# Mutations at a nanobody interface with a Nocardia DUF4326 protein

The target is a DUF4326 domain-containing protein from Nocardia.

Target sequence: MPKRVQLTHDQSWNADDRTVIVAEPSRWANPFRAGAHPGATRAAVTDQFRDWLIYSDDAKAAATRAALPELRGMDLACWCAPGSPCHGDVLLALANDENEDRAAG

Starting nanobody, numbered sequentially along the chain: EVQLAESGGGLVEPGGSLRLSCAASGRTSSILFMGWGRQAPGKQRELVATIDIFGGTDYVDSVKGRFTISRDNAKNTVYLQMNSLKPEDTAVYYCNALYILYGDRLKSSWGQGTQVTVSS

All structures and effects on binding described here are computed estimates that have not been tested experimentally.

## CDR1 and CDR3 contacts

If Phe33→Val + Thr57→Tyr is introduced, the prediction is a large impairment of binding. In the starting binder, Phe33 of CDR1 rests against target Leu7, Thr8, His9 and Trp79, while Thr57 of CDR2 only grazes His9. The variant has no reliable pose. Valine may be too short to replace the ring, although the tyrosine could also contribute.

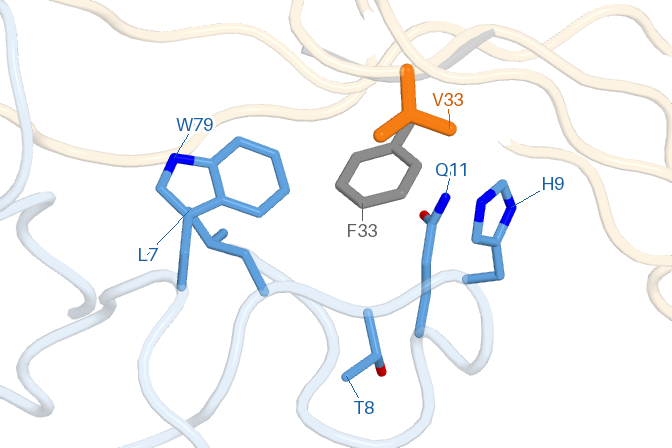
Phe33→Val overlaid on the parent pose near target Leu7, Thr8, His9 and Trp79, with the old side chain gray, the new one orange and target residues blue. These views use one predicted model apiece and draw its polar contacts as dashes; the description keeps to bonds found in a majority of the models.

Leu98→Asn + Leu106→Thr likely disfavors complex formation strongly. Of these CDR3 residues, Leu98 contacts target Ala15, and Leu106 lies against target Thr19 and Ile21, with a backbone hydrogen bond to Thr19. The variant cannot be placed with confidence. Both mutations make a hydrophobic position polar, a plausible cost, but their effects cannot be separated.

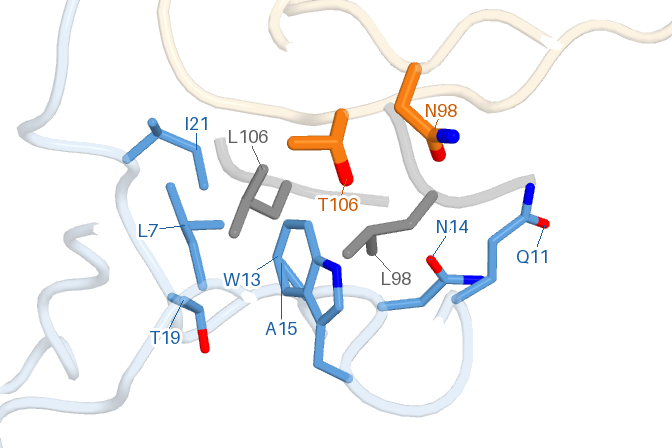
Leu98→Asn + Leu106→Thr near target Trp13, Ala15, Thr19 and Ile21.

Leu32→Tyr, in CDR1, appears in the model to enhance binding. The leucine contacts only target Leu7. In a shifted pose, the tyrosine packs against target Ile21, Ala23, Glu24, Pro25 and Trp79 and hydrogen-bonds to the backbone of Ala23, Glu24 and Ser26. A ring with a hydroxyl tip seems well matched to this mix of nonpolar surface and exposed backbone. Binder Ile53 also reaches target Trp79, while binder Asp104 gives up its hydrogen bonds to target Ile21 and Ser26. This variant becomes the parent sequence.

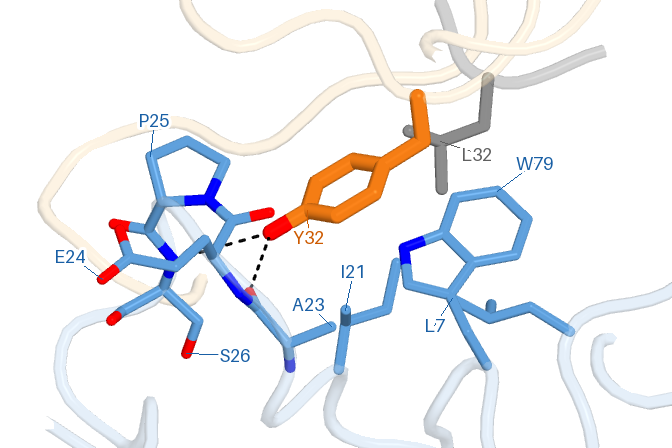
Leu32→Tyr with target Leu7, Ile21, Ala23 through Ser26, and Trp79.

## Around target His9 and Trp79

Carrying Thr50→Asp in CDR2, the binder is predicted to bind far less well than the parent sequence. Either residue packs against target His9 and hydrogen-bonds to it, so the local contacts do not explain the result. One possibility is that another negative charge is costly beside binder Asp52 and Asp58. Elsewhere, binder Leu98 loses contact with target Trp13.

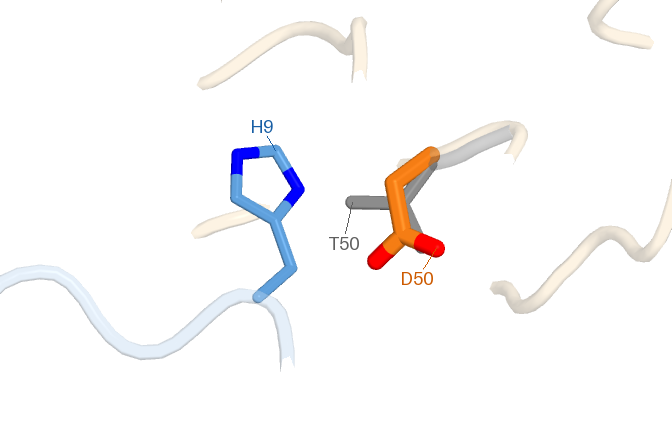
Thr50→Asp beside target His9, with the parent binder overlaid on the new pose.

Per the model, Tyr32→Val probably impairs recognition of the target severely. Valine retains the contact with target Trp79 but none of the packing on Ile21 and Ala23 through Pro25, nor the hydrogen bonds to that loop. Hydrophobicity alone is apparently insufficient without the reach and hydroxyl of tyrosine.

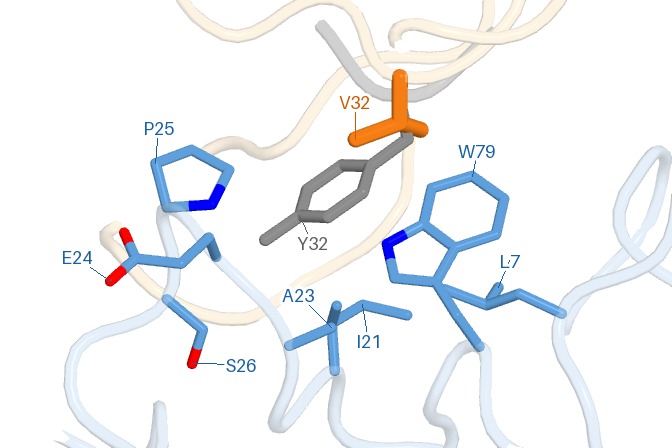
Tyr32→Val with target Ile21, Ala23 through Ser26, and Trp79.

In the presence of Phe54→Trp + Asp58→His, both in CDR2, predicted binding is greatly diminished. Binder position 54 still meets target Trp79, and position 58 still meets His9. The pose shifts, however, and binder Ile53, Leu98 and Ile100 lose their contacts with target Trp79, Gln11 and Ser26, respectively. New packing on target Trp13 seems not to compensate. The larger rings may unseat the binder, but neither mutation is isolated.

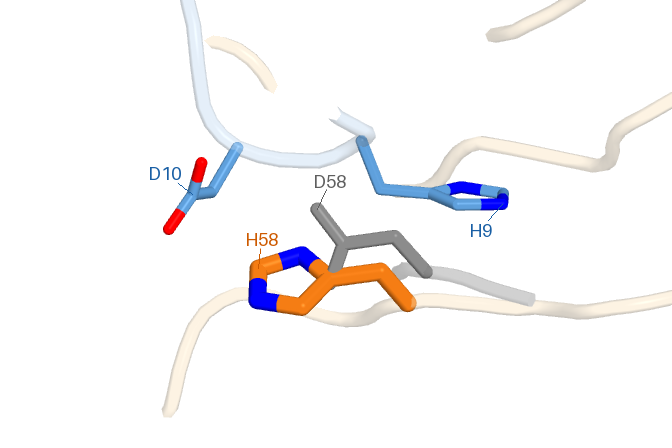
Asp58→His beside target His9 and Asp10.

If Ile53→Phe + Phe54→Gln is introduced, the modeled result is much weaker binding. Both original CDR2 residues lie against target Trp79. Phe53 keeps that contact, whereas Gln54 finds no stable partner, and the pose moves so that binder Phe33 leaves target Leu7. A polar amide is probably a poor substitute for a ring beside tryptophan, though added bulk at position 53 may also matter.

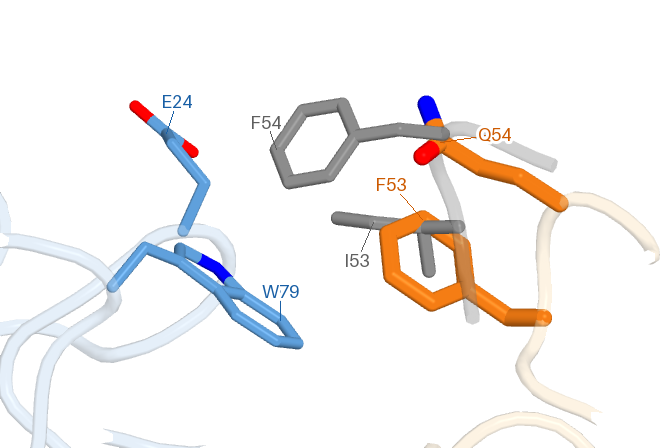
Ile53→Phe + Phe54→Gln near target Glu24 and Trp79.

Phe33→Asn is likely to disfavor complex formation sharply. In the parent sequence, the phenylalanine spans target Leu7, Thr8, His9, Trp13 and Trp79, while asparagine makes no lasting contact. The pose shifts, breaking the hydrogen bonds from binder Tyr32 to target Ala23 and from binder Asp52 to target His9. This single mutation suggests that the ring both covers nonpolar surface and holds neighboring contacts in place.

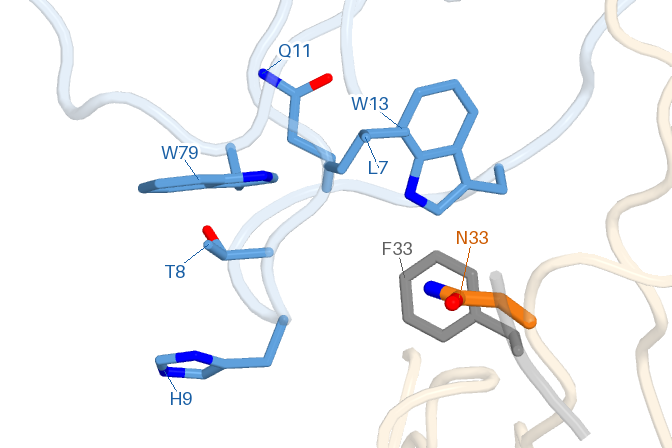
Phe33→Asn with target Leu7, Thr8, His9, Trp13 and Trp79.

## CDR1 and the loop around target Pro25

The next modeled change, Ser29→Phe + Tyr32→Asp, appears to impair binding severely. Binder Ser29 only brushes target Pro25, whereas Tyr32 is extensively engaged with the surrounding loop. No dependable pose emerges. Replacing that ring with a short acid near target Glu24 is the likelier cause, although this pair cannot establish it.

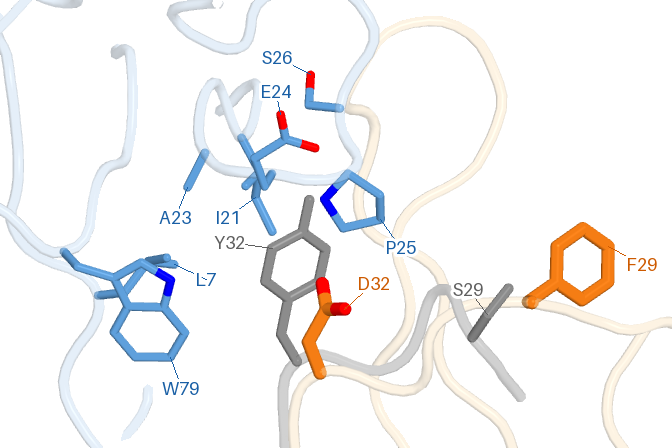
Ser29→Phe + Tyr32→Asp overlaid on the parent pose near target Ile21, Ala23 through Ser26, and Trp79.

## The target strand at Thr19–Ile21 and the CDR2 edge

With Leu106→Ala + Ser108→Ile in CDR3, the binder shows better predicted binding than the parent sequence. In that parent, Leu106 contacts only target Ile21, and Ser108 has no stable partner. Ala106 packs against target Trp13 and Ile21 and restores the backbone hydrogen bond to Thr19, while Ile108 lightly touches Gln11 and Asn14. Binder Asp104 also regains its backbone pairing with target Ile21, though binder Gly103 loses hydrogen bonds to target Ser26 and Arg27. The smaller residue may let CDR3 settle along the target strand, but the gain belongs to the pair. Both mutations enter the parent sequence.

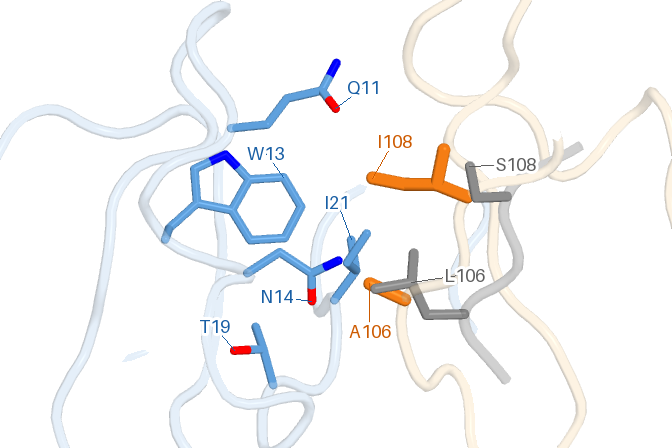
Leu106→Ala + Ser108→Ile with target Gln11, Trp13, Asn14, Thr19 and Ile21.

According to the model, Gly56→Ala probably leaves recognition of the target intact. Either residue makes only glancing contact with target His9, so this CDR2 position seems to accommodate a methyl group without benefiting from it. The parent sequence keeps glycine.

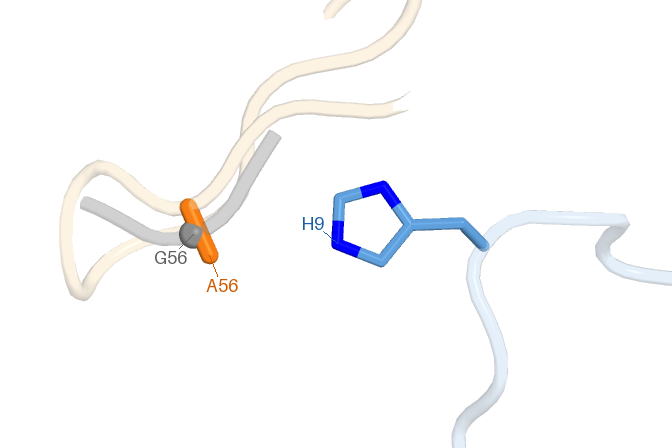
Gly56→Ala beside target His9.

In the presence of Asp104→Ala, modeled binding appears enhanced. The CDR3 aspartate packs against target Ser26 and Trp28 and hydrogen-bonds to Trp28. Alanine drops these contacts and keeps only the backbone pairing with target Ile21. The contacts alone do not explain the gain, but partly burying a carboxylate may cost more than its hydrogen bond returns. Ala104 joins the parent sequence.

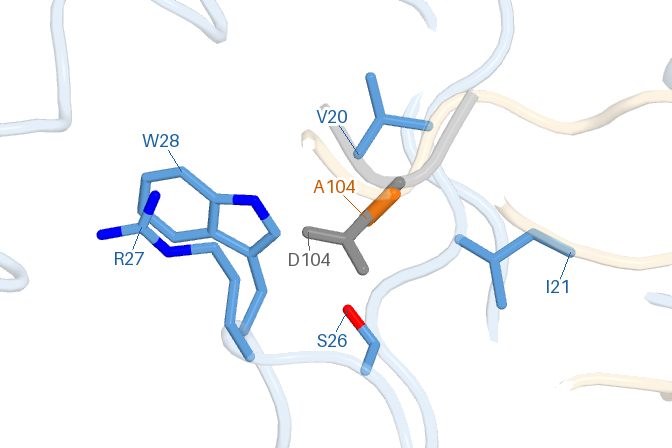
Asp104→Ala with target Val20, Ile21, Ser26, Arg27 and Trp28.

## Across the CDR loops

If Leu98→Arg + Ala104→Phe is introduced, binding is expected to be heavily impaired. In the parent sequence, Leu98 rests against target Gln11 and Trp13, and Ala104 pairs with the backbone of target Ile21. The variant yields no trustworthy pose. Both mutations add bulk and one adds charge, so either could obstruct CDR3.

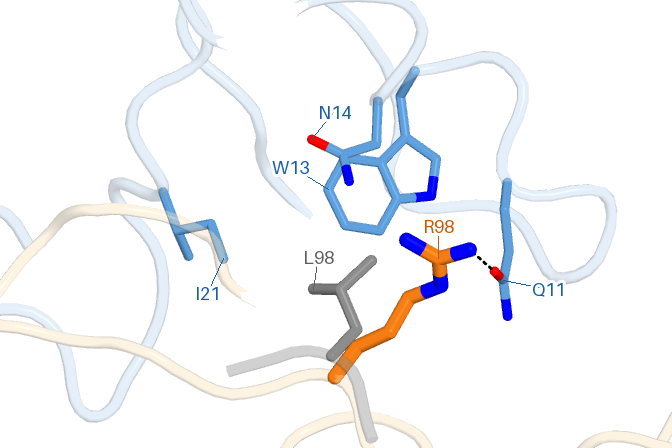
Leu98→Arg near target Gln11, Trp13, Asn14 and Ile21.

Phe33→Met + Phe54→Val likely disfavors complex formation to a large degree. Both binder rings contact target Trp79, and Phe33 also covers Leu7 through His9. The model finds no reliable placement for the variant. Since both replacements remain hydrophobic, aromatic size and shape may matter at one or both positions.

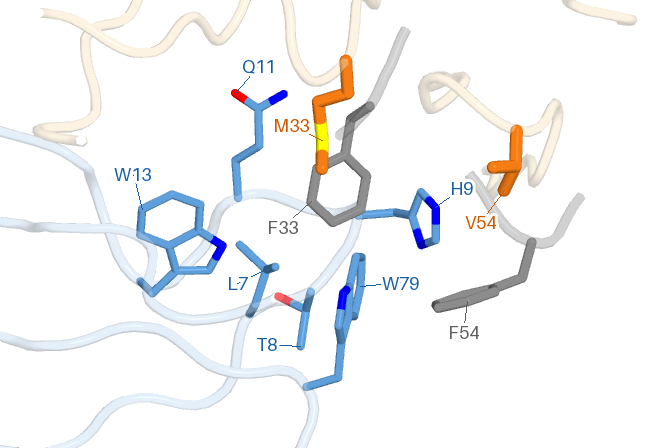
Phe33→Met + Phe54→Val near target Leu7, Thr8, His9, Trp13 and Trp79.

Modeled on its own, Ala104→Arg appears to weaken binding greatly. Arginine loses the backbone hydrogen bond to target Ile21 and forms no stable contact in its place. Binder Ala106 also loses its pairing with target Thr19. A long, positive side chain near target Arg27 may push CDR3 off the strand, consistent with alanine faring best among the residues tried here.

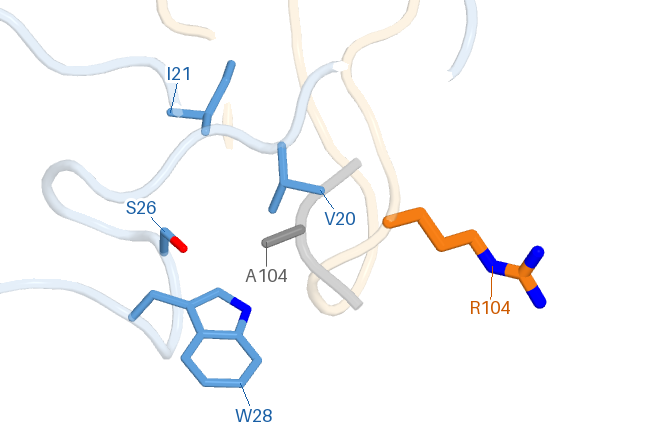
Ala104→Arg with target Val20, Ile21, Ser26 and Trp28.

Carrying Tyr102→Ser, the binder falls far below the parent sequence in predicted binding. The tyrosine only skims target Arg27, and serine has no persistent contact. So small a change at the interface does not account for the effect. The ring might instead support the conformation of CDR3.

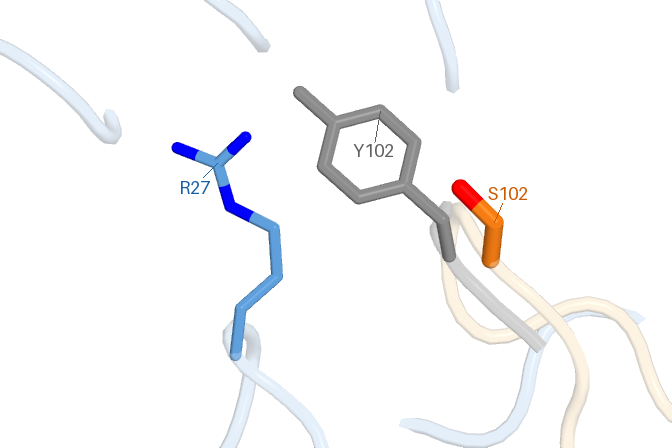
Tyr102→Ser near target Arg27.

Per the model, Leu98→Arg alone probably impairs recognition markedly. Arginine keeps the contact with target Gln11 and adds a hydrogen bond to it, but loses the packing on Trp13. Binder Tyr32 also comes away from target Ala23 and Glu24, touching Leu7 and Trp13 instead. The new polar bond apparently cannot offset these changes. This mutation could by itself account for the result of its earlier pairing with Ala104→Phe.

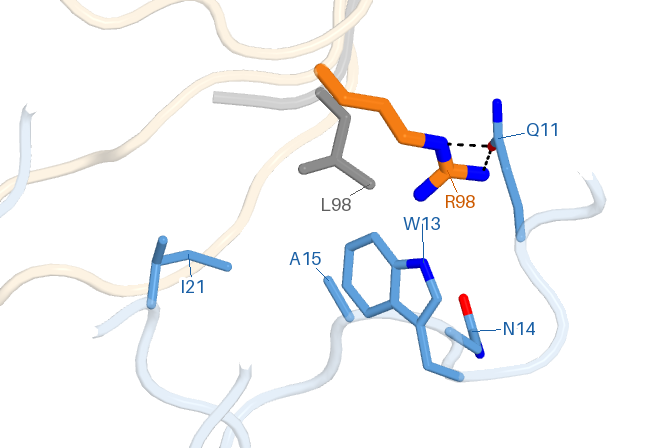
Leu98→Arg with target Gln11, Trp13, Asn14, Ala15 and Ile21.

In the presence of Tyr32→Asp alone, computed binding is greatly diminished. The tyrosine's packing on target Ile21, Ala23 through Pro25 and Trp79, and its hydrogen bonds to the Ala23 and Ser26 backbone, give way to an uncertain pose. Together with the leucine and valine results, this suggests that the site needs a large ring with a polar tip. A negative charge near target Glu24 may add to the penalty.

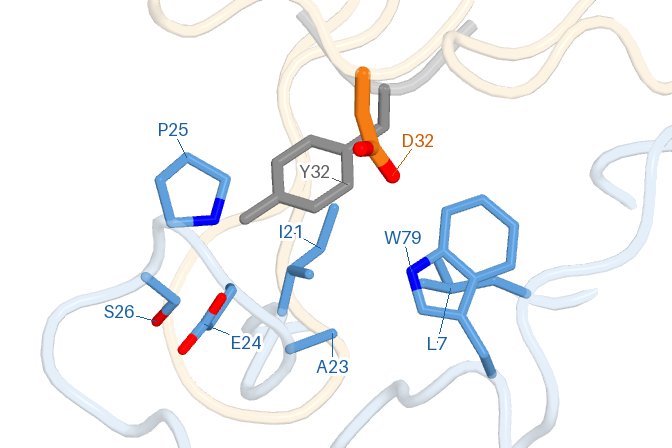
Tyr32→Asp overlaid on the parent pose near target Ile21, Ala23 through Ser26, and Trp79.

If Ser29→Ile + Phe33→Leu is introduced, the forecast is a severe impairment of binding. Binder Ser29 is marginal to target Pro25, while Phe33 covers target Leu7 through His9 and Trp79. The variant has no well-defined pose. Leucine may be unable to reproduce the flat face of the ring, although an effect of Ile29 cannot be excluded.

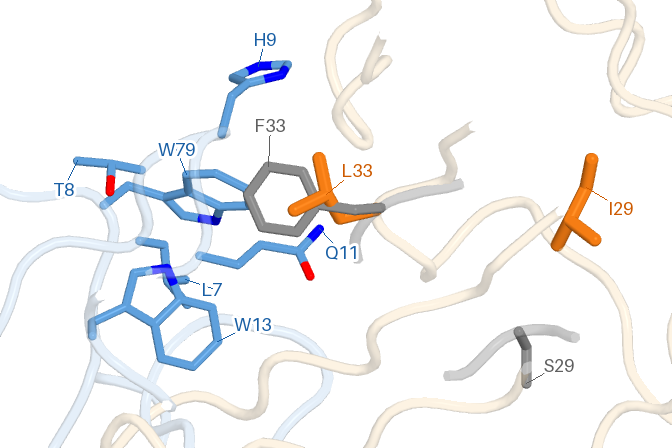
Ser29→Ile + Phe33→Leu overlaid on the parent pose near target Leu7, Thr8, His9, Trp13 and Trp79.

## The overall interface

The best design carries Leu32→Tyr + Asp104→Ala + Leu106→Ala + Ser108→Ile. It is predicted to bind far better than the starting nanobody, and its interface is modeled with confidence.

Final sequence: EVQLAESGGGLVEPGGSLRLSCAASGRTSSIYFMGWGRQAPGKQRELVATIDIFGGTDYVDSVKGRFTISRDNAKNTVYLQMNSLKPEDTAVYYCNALYILYGARAKISWGQGTQVTVSS

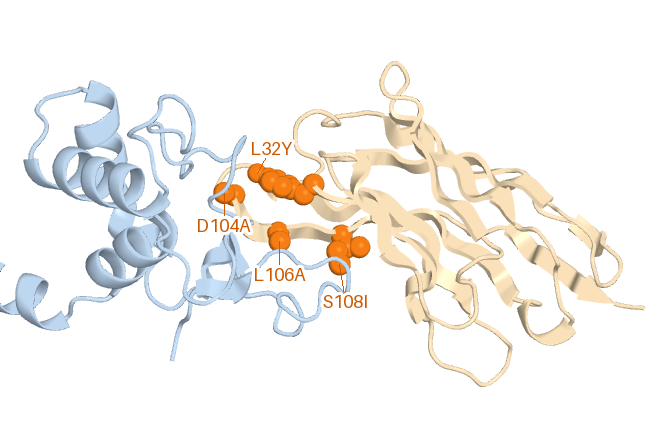
The final complex, with the target pale blue, the binder pale orange and side chains that differ from the start shown as orange spheres.

The predictions favor adjacent aromatic residues in CDR1: Tyr32, which packs between target Ile21, Pro25 and Trp79 and hydrogen-bonds to the loop backbone, and Phe33, which covers target Leu7 through His9. In CDR2, they favor retaining Thr50, Asp52 and Asp58 around target His9, and hydrophobic Ile53 and Phe54 against Trp79, although positions 53, 54 and 58 change only in paired mutations and position 52 is untested.

In CDR3, the favored arrangement pairs the binder backbone with target Thr19 and Ile21, using small, uncharged residues at positions 104 and 106. The evidence is direct for Ala104, whereas Ala106 shares its gain with Ile108. Leu98 supplies nonpolar packing on target Trp13, Ile100 contacts target Ile21 and Ser26, and Tyr102 appears important despite its slight contact.

The predictions argue against smaller, nonaromatic residues at binder positions 32 and 33, aspartate at 50, arginine at 98 or 104, and serine at 102. Overall, they favor well-fitted rings and close backbone pairing over added charge.